# Designing a minibinder against a bacterial universal stress protein

Target sequence: MSRFKKILATTDLSPESFSAVSFAGHLAREQGGKLSVLHVPHSTSLVYTDFAPPIDMINIDAAIEKAARERLEKWVKRHLHELKDVEVIVRPGITHETICEVASEIDADLIVMATHGRKGLGHLVLGSVTERVLRDAPCPVLVIKPPKPVVESSPA

Starting binder: MSKKIKFKKYNRDDRILIEVILDGEERIAVIGVNPKRADKIDEEEIKDFLEVLEFLAEWYEKEEQ

In silico complex, binder last:
Amino acid sequence: MSRFKKILATTDLSPESFSAVSFAGHLAREQGGKLSVLHVPHSTSLVYTDFAPPIDMINIDAAIEKAARERLEKWVKRHLHELKDVEVIVRPGITHETICEVASEIDADLIVMATHGRKGLGHLVLGSVTERVLRDAPCPVLVIKPPKPVVESSPA
Amino acid sequence: MSKKIKFKKYNRDDRILIEVILDGEERIAVIGVNPKRADKIDEEEIKDFLEVLEFLAEWYEKEEQ
């Protein structure tokens, strides 16, 4: 495990993706390594509903990035507080391309992603983003099917 | 209590993939390397992958409790 010192975990801010970030944090702690957490938000300036890209769309993208960063930083502070210097990266773009670009920029040793797995007997179903990252990434990619969630309301 | 862990290595589109199979049937993870790196992977790198996958399987068991 000493090979994996620079870990990049990706999240779309879903509970499933946060499970993968939690594992990446657990692995980084075990390795004495560094964790970076990446979110690639959807850009409104790339989604055309009218003819002109107004200044309001640029401001909306900036607000979306700021809100996503604040939410992700808060989550990291609450759930990964035992790790030093977790880097939070929020970068708009095409998801699989951005993941691979960031991995190269930080010289990542491992990318950790969640799959949103579908039902299927004995199958791990990979989404299109995950398949593209597996094909193009500059380092190994670990794709995790999230564990079953513990239901807080269940009598235990 | 540890679950039974199996690894299955296979090539897909000239990639190397190692799946983690829990309790004989449930695939819970895969680690993969893109085609350009597949020929350059040595035994020590495969060993490191397997160690990460064992660590994951232990973590996964605790999370499902």
């Amino acid at each position: 495990m000493s090979r994996f010192k620079k870990i990049l975990a990706t999240t779309d801010l879903s509970p499933e993706s946060f499970s993968a970030v939690s594992f990446a944090g657990h692995l980084a702690r075990e390795q004495g390594g560094k964790l970076s957490v990446l979110h690639v938000p959807h850009s409104t300036s790339l989604v055309y509903t009218d003819f002109a890209p107004p200044i309001d769309m640029i401001n909306i993208d900036a607000a979306i990035e700021k809100a996503a960063r604040e939410r992700l930083e808060k989550w990291v502070k609450r759930h990964l507080h035992e790790l030093k210097d977790v880097e939070v990266i929020v970068r708009p773009g095409i998801t699989h391309e951005t993941i691979c670009e960031v991995a190269s920029e930080i010289d990542a040793d491992l990318i950790v992603m969640a799959t949103h797995g579908r039902k299927g007997l004995g199958h791990l179903v990979l989404g299109s983003v995950t398949e593209r990252v597996l094909r193009d990434a500059p380092c190994p990619v670990l794709v995790i099917k999230p564990p079953k969630p513990v239901v807080e309301s269940s009598p235990a | 209590m540890s679950k039974k862990i199996k690894f299955k290595k296979y090539n897909r589109d000239d990639r190397i993939l190692i799946e983690v199979i829990l309790d004989g049937e449930e695939r819970i993870a895969v680690i993969g390397v893109n085609p350009k790196r597949a020929d350059k992977i040595d035994e020590e790198e495969i060993k490191d992958f397997l160690e990460v996958l064992e660590f994951l399987a232990e973590w996964y068991e605790k999370e499902e409790q």

All structures and binding outcomes here come from computation, and none has been measured.

## Mutant 1

What happens to binding when the binder's glutamate 26 changes to tyrosine, alanine 29 to isoleucine and valine 30 to leucine?

Prediction: Decline, and a large one. No reliable complex emerges. Binder Glu26 had formed a salt bridge with target Lys145, while Ala29 and Val30 lie in strand 3, which pairs with a target strand. Lost charge or crowding could be responsible. The starting design remains the running best.

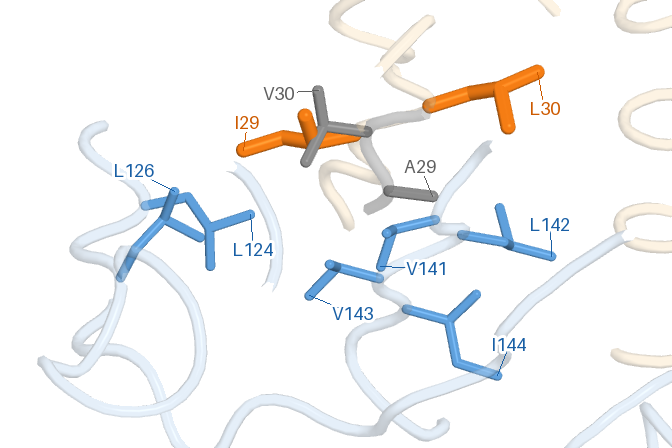
Valine 30 to leucine and alanine 29 to isoleucine near target Leu124, Leu142 and Val143, with old side chains gray, new ones orange and target residues blue. These views use one predicted model apiece and draw its polar contacts as dashes; the text counts only contacts that most of the models share.

## Mutant 2

Evaluate tryptophan 59 to tyrosine: better binder, worse binder, or equivalent?

Prediction: Worse binder. From the binder's helix, Trp59 rests against target Phe23, His26 and Pro147. The smaller tyrosine misses Pro147, and neighboring binder Tyr60 loses a hydrogen bond to the target backbone. Tryptophan stays.

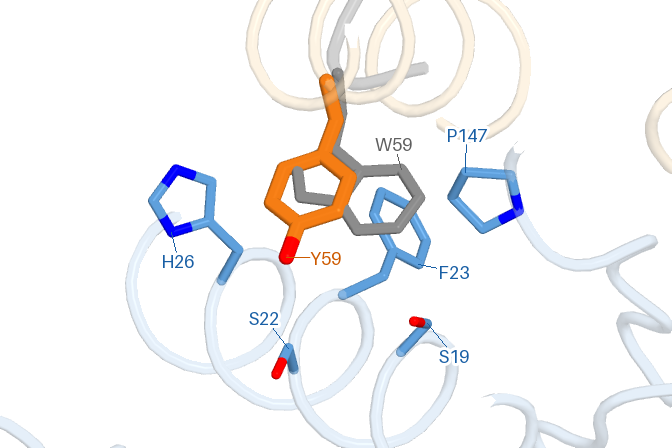
Tryptophan 59 to tyrosine, with target Phe23, His26 and Pro147.

## Mutant 3

Is the valine 30 to leucine mutant worse at binding than the running best?

Prediction: No, it is about equivalent. Leucine preserves the backbone hydrogen bond to target Val143 and the packing against Leu124, Leu126 and Val143. It also reaches target Leu134, but without clear benefit, and is not kept.

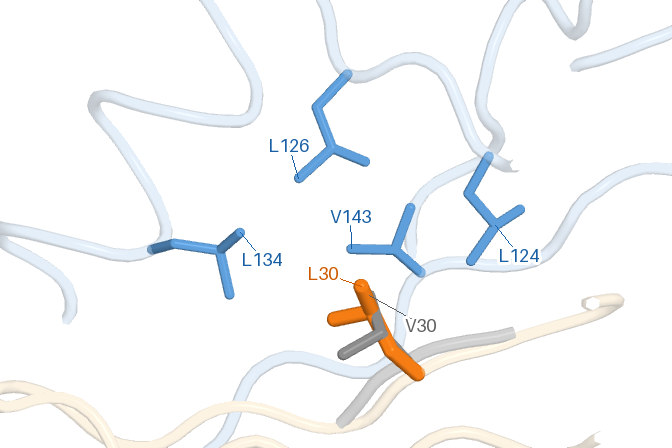
Valine 30 to leucine, with target Leu124, Leu126, Leu134 and Val143.

## Mutant 4

Is isoleucine 31 to valine a gain-of-affinity substitution?

Prediction: No, it reduces affinity. In strand 3, binder Ile31 lies against target Pro140 and Leu142. Valine, one carbon shorter, only grazes the target, and the binder's Val33 also loses Pro140, suggesting a looser strand. Isoleucine stays.

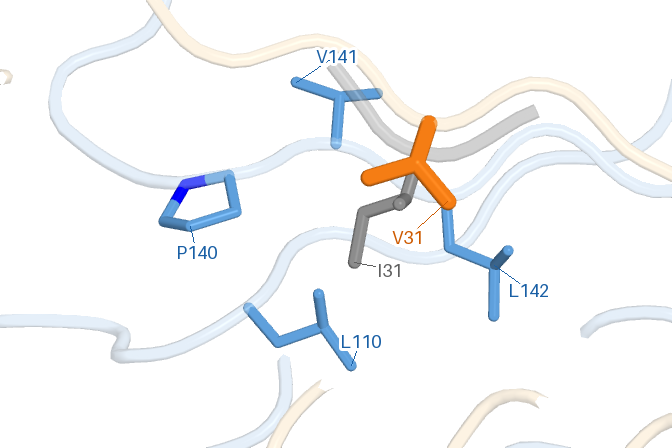
Isoleucine 31 to valine, with target Pro140 and Leu142.

## Mutant 5

What verdict describes the effect of glutamate 45 to leucine on binding?

Prediction: Improvement. Glu45, in the binder's helix, had no lasting target contact, whereas leucine leans on target Arg3. Elsewhere, binder Arg37 gains a salt bridge with target Asp136. Either change may contribute, and this mutant becomes the running best.

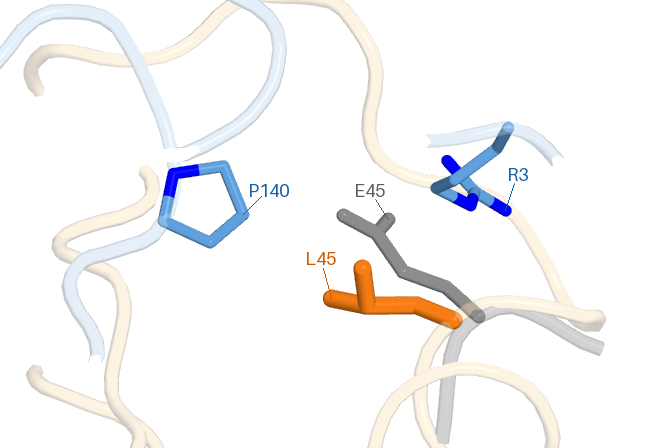
Glutamate 45 to leucine, with target Arg3 and Pro140.

## Mutant 6

Do valine 30 to threonine, isoleucine 31 to glutamine and glycine 32 to arginine together give a better, worse or equivalent binder?

Prediction: A far worse binder. The pose shifts, and binder positions 30 and 32 lose their backbone hydrogen bonds to target Val143 and Val141. Arg32 meets target Leu134 and Arg135 instead. Polar and bulky side chains probably disturb strand pairing on this nonpolar surface. None is kept.

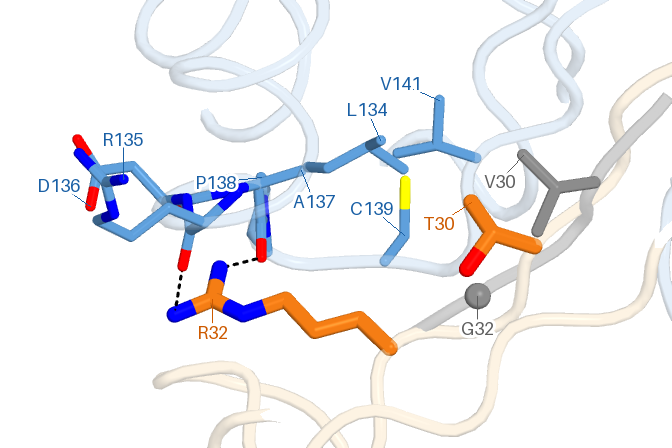
Glycine 32 to arginine and valine 30 to threonine, with target Leu134, Arg135 and Val141.

## Mutant 7

Is a mutant with glutamate 26 to leucine and leucine 56 to aspartate worse at binding than the running best?

Prediction: Yes, much worse, with no dependable docking. Leucine cannot replace the binder's salt bridge to target Lys145, and aspartate puts a charge where binder Leu56 met the nonpolar target residues Phe23 and Ile144. Either could be damaging, and both are discarded.

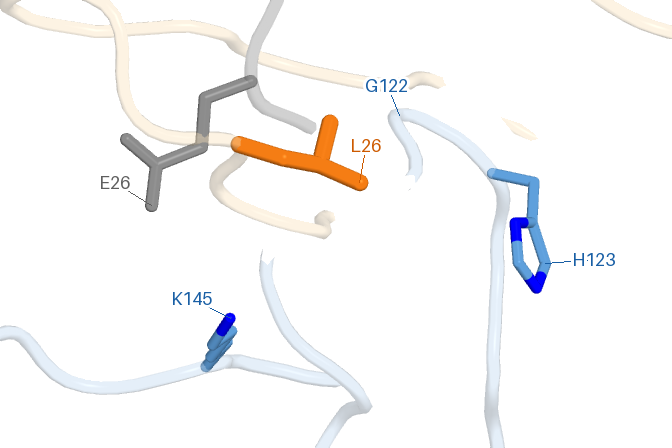
Glutamate 26 to leucine, with target Gly122, His123 and Lys145.

## Mutant 8

Does combining glutamate 25 to glycine with valine 30 to leucine raise affinity?

Prediction: Yes, affinity improves. Binder Leu30 again adds target Leu134 to its contacts. Binder Glu25, in a loop, only brushed target Gly122, and glycine makes no steady contact. Leu30 alone was neutral in an earlier background, so glycine may help the loop turn, but the contacts cannot settle this. Both enter the running best.

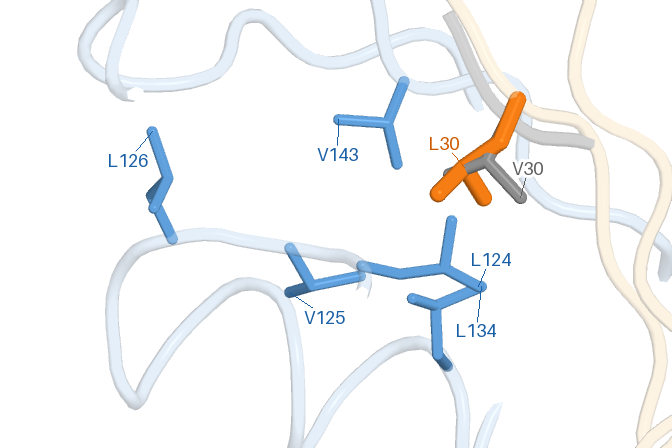
Valine 30 to leucine, with target Leu124, Leu134 and Val143.

## Mutant 9

How does binding respond to glutamate 19 to arginine, phenylalanine 55 to tyrosine and leucine 56 to arginine?

Prediction: Decline, by a wide margin. Binder Arg19, in strand 2, gains a hydrogen bond to the backbone of target Leu121. In the helix, however, Tyr55 holds only target His26, giving up Phe23, Leu27 and Glu30, and Arg56 loses target Ile144. Added polarity probably suits this patch poorly. The running best stands.

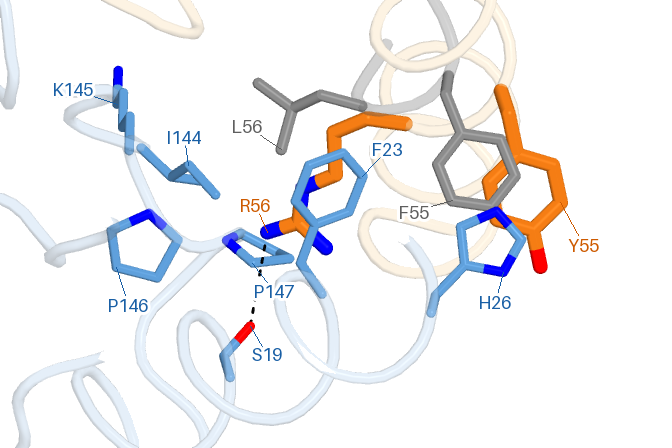
Phenylalanine 55 to tyrosine and leucine 56 to arginine near target Phe23, His26 and Ile144, with the old binder laid onto the new pose.

## Mutant 10

Evaluate tryptophan 59 to tyrosine in the present running best: better, worse or equivalent?

Prediction: Worse binder. Tyrosine keeps target Phe23 and His26 but loses Ser22 and Pro147, and binder Tyr60 again drops its hydrogen bond to the backbone of target Pro146. Tryptophan's double ring seems needed to span the site, and it stays.

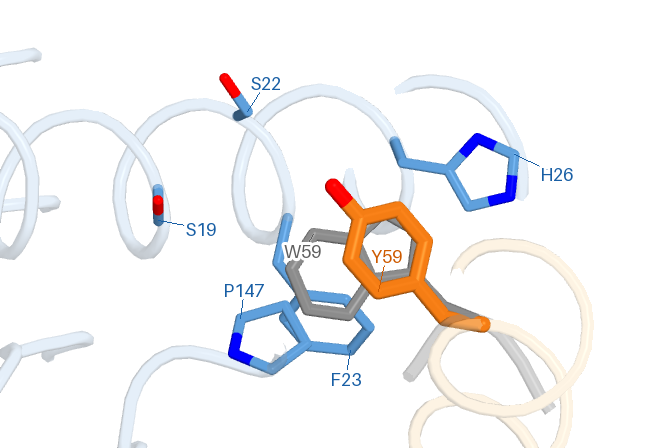
Tryptophan 59 to tyrosine, with target Ser22, Phe23, His26 and Pro147.

## Mutant 11

Is a mutant with tyrosine 10 to phenylalanine and alanine 38 to glycine a poorer binder than the running best?

Prediction: Yes, far poorer. Binder Phe10, in strand 1, gains contact with target Leu124, while Gly38 loses alanine's faint touch on the target loop around Pro138. Binder Leu30 and Ile31 lose target Leu134 and Leu142, respectively. These changes hardly explain so large a drop, though glycine may loosen the binder's loop. Neither is kept.

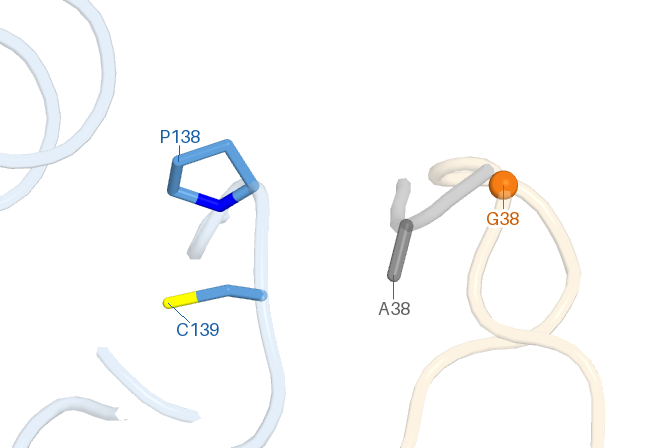
Alanine 38 to glycine, with target Pro138 and Cys139.

## Mutant 12

Does asparagine 34 to serine increase affinity?

Prediction: No, it reduces affinity sharply. Like asparagine, serine in this binder loop hydrogen-bonds to the backbone of target Arg135, and it also touches Asp136. But binder Arg37 trades its salt bridge with target Asp136 for contact with Pro138. Asparagine may hold the loop in shape, and it stays.

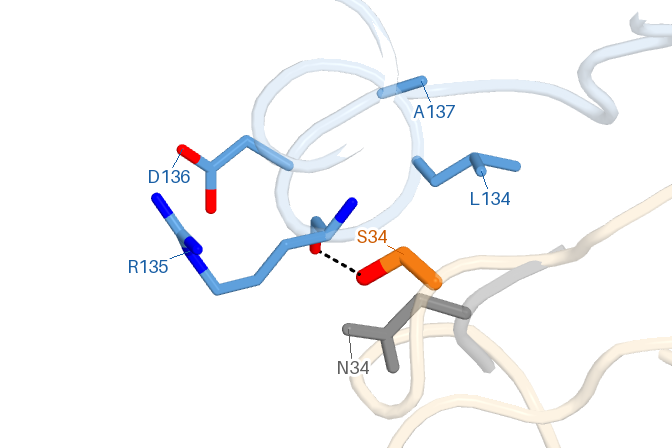
Asparagine 34 to serine, with target Arg135 and Asp136.

## Mutant 13

Which word sums up binding after alanine 38 to isoleucine and aspartate 42 to threonine?

Prediction: Decline. Binder Ile38 settles against target Cys139 and Pro140, but Thr42 forfeits aspartate's salt bridge with target Arg3. The lost charge pair or extra bulk in the loop could be the cause. Both are dropped.

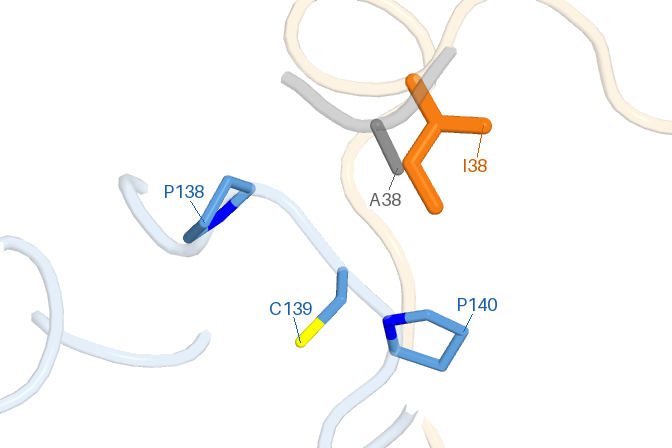
Alanine 38 to isoleucine, with target Cys139 and Pro140.

## Mutant 14

Evaluate leucine 45 to aspartate: better binder, worse binder, or equivalent?

Prediction: Roughly equivalent. Aspartate makes no steady contact, and binder Asp42 and Asp48 lose their salt bridges with target Arg3, while binder Glu64 gains a hydrogen bond to the backbone of target Lys148. Leucine stays, but its packing seems dispensable, leaving its earlier advantage over glutamate unexplained.

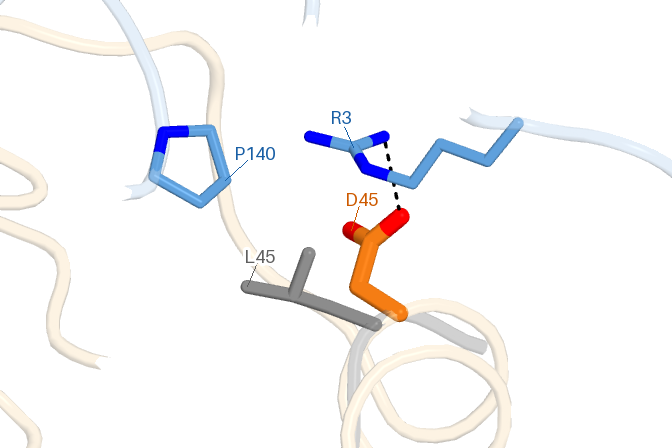
Leucine 45 to aspartate, with target Arg3 and Pro140.

## Mutant 15

Is a mutant with arginine 15 to valine, phenylalanine 49 to serine and glutamate 63 to glutamine worse at binding than the running best?

Prediction: No, it is better. Binder Val15, in strand 2, retains contact with target Leu134, and binder Leu17 joins it. In the helix, Ser49 gives up most of phenylalanine's contact with target Phe4 and Pro140, while Gln63 still touches target Pro147. Removing a positive charge near target Arg135 may help, but no substitution is tested alone. All three enter the running best.

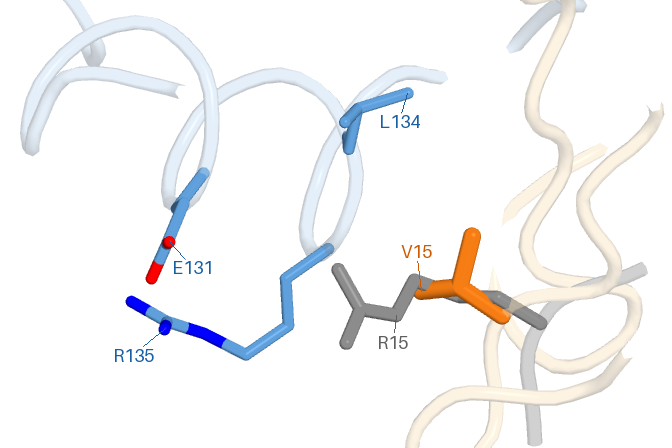
Arginine 15 to valine, with target Glu131, Leu134 and Arg135.

## Mutant 16

Do leucine 30 to isoleucine and leucine 56 to methionine together strengthen binding?

Prediction: No, affinity is essentially unchanged. Binder Ile30 keeps its backbone hydrogen bond to target Val143 but loses Leu126 and Leu134. Binder Met56 covers target Phe23 and Ile144 as leucine did. Both sites appear to tolerate similar nonpolar residues, and the leucines stay.

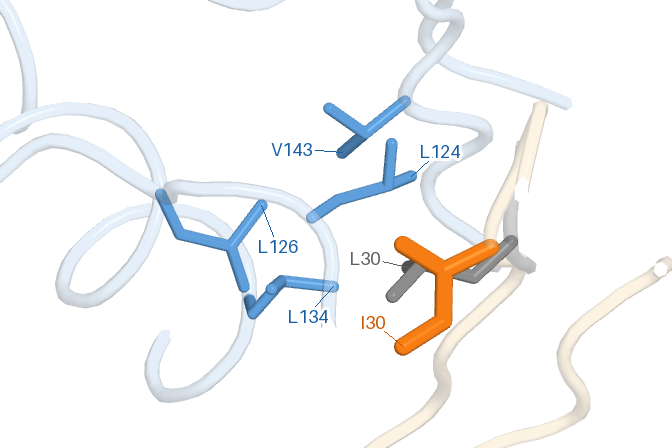
Leucine 30 to isoleucine, with target Leu124, Leu126, Leu134 and Val143.

## What this target wants from a binder

The best design overall is mutant 15, which carries Val15, Gly25, Leu30, Leu45, Ser49 and Gln63. It is predicted to bind far better than the starting design, with a confidently modelled interface.

Final binder: MSKKIKFKKYNRDDVILIEVILDGGERIALIGVNPKRADKIDEELIKDSLEVLEFLAEWYEKQEQ

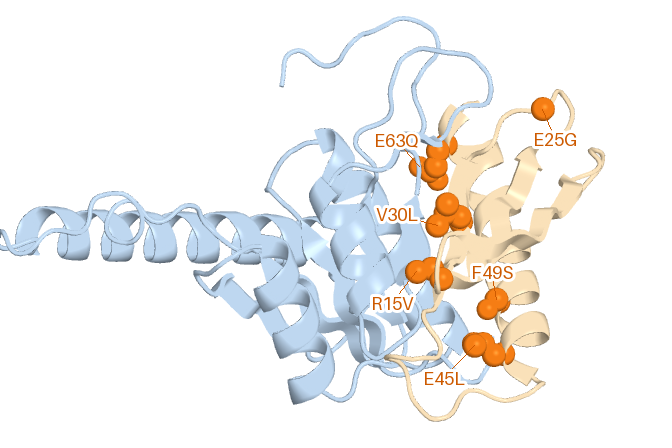
The whole final complex, with the target pale blue, the binder pale orange and side chains that differ from the start as orange spheres.

The predictions favor a binder strand whose positions 28, 30 and 32 pair with the backbone of target Lys145, Val143 and Val141. They favor an aliphatic side chain at 30, isoleucine over valine at 31 and retaining glycine at 32, with nonpolar residues at 15 and 17 covering target Leu134.

Along the binder's helix, they favor Phe55, leucine or methionine at 56, and the broad ring of Trp59 around target Phe23, with Tyr60 hydrogen-bonding to the nearby target backbone. Positions 45 and 49 appear more forgiving.

At the edges, the favored design keeps Asn34 and Ala38 and pairs opposite charges: binder Arg12 with target Glu131, binder Glu26 with target Lys145, binder Arg37 with target Asp136, and binder Asp42 and Asp48 with target Arg3.

The predictions argue against shrinking binder positions 31, 34 or 59. They also disfavor polar side chains at 30 to 32 and charge at 56, although that evidence comes only from combined substitutions.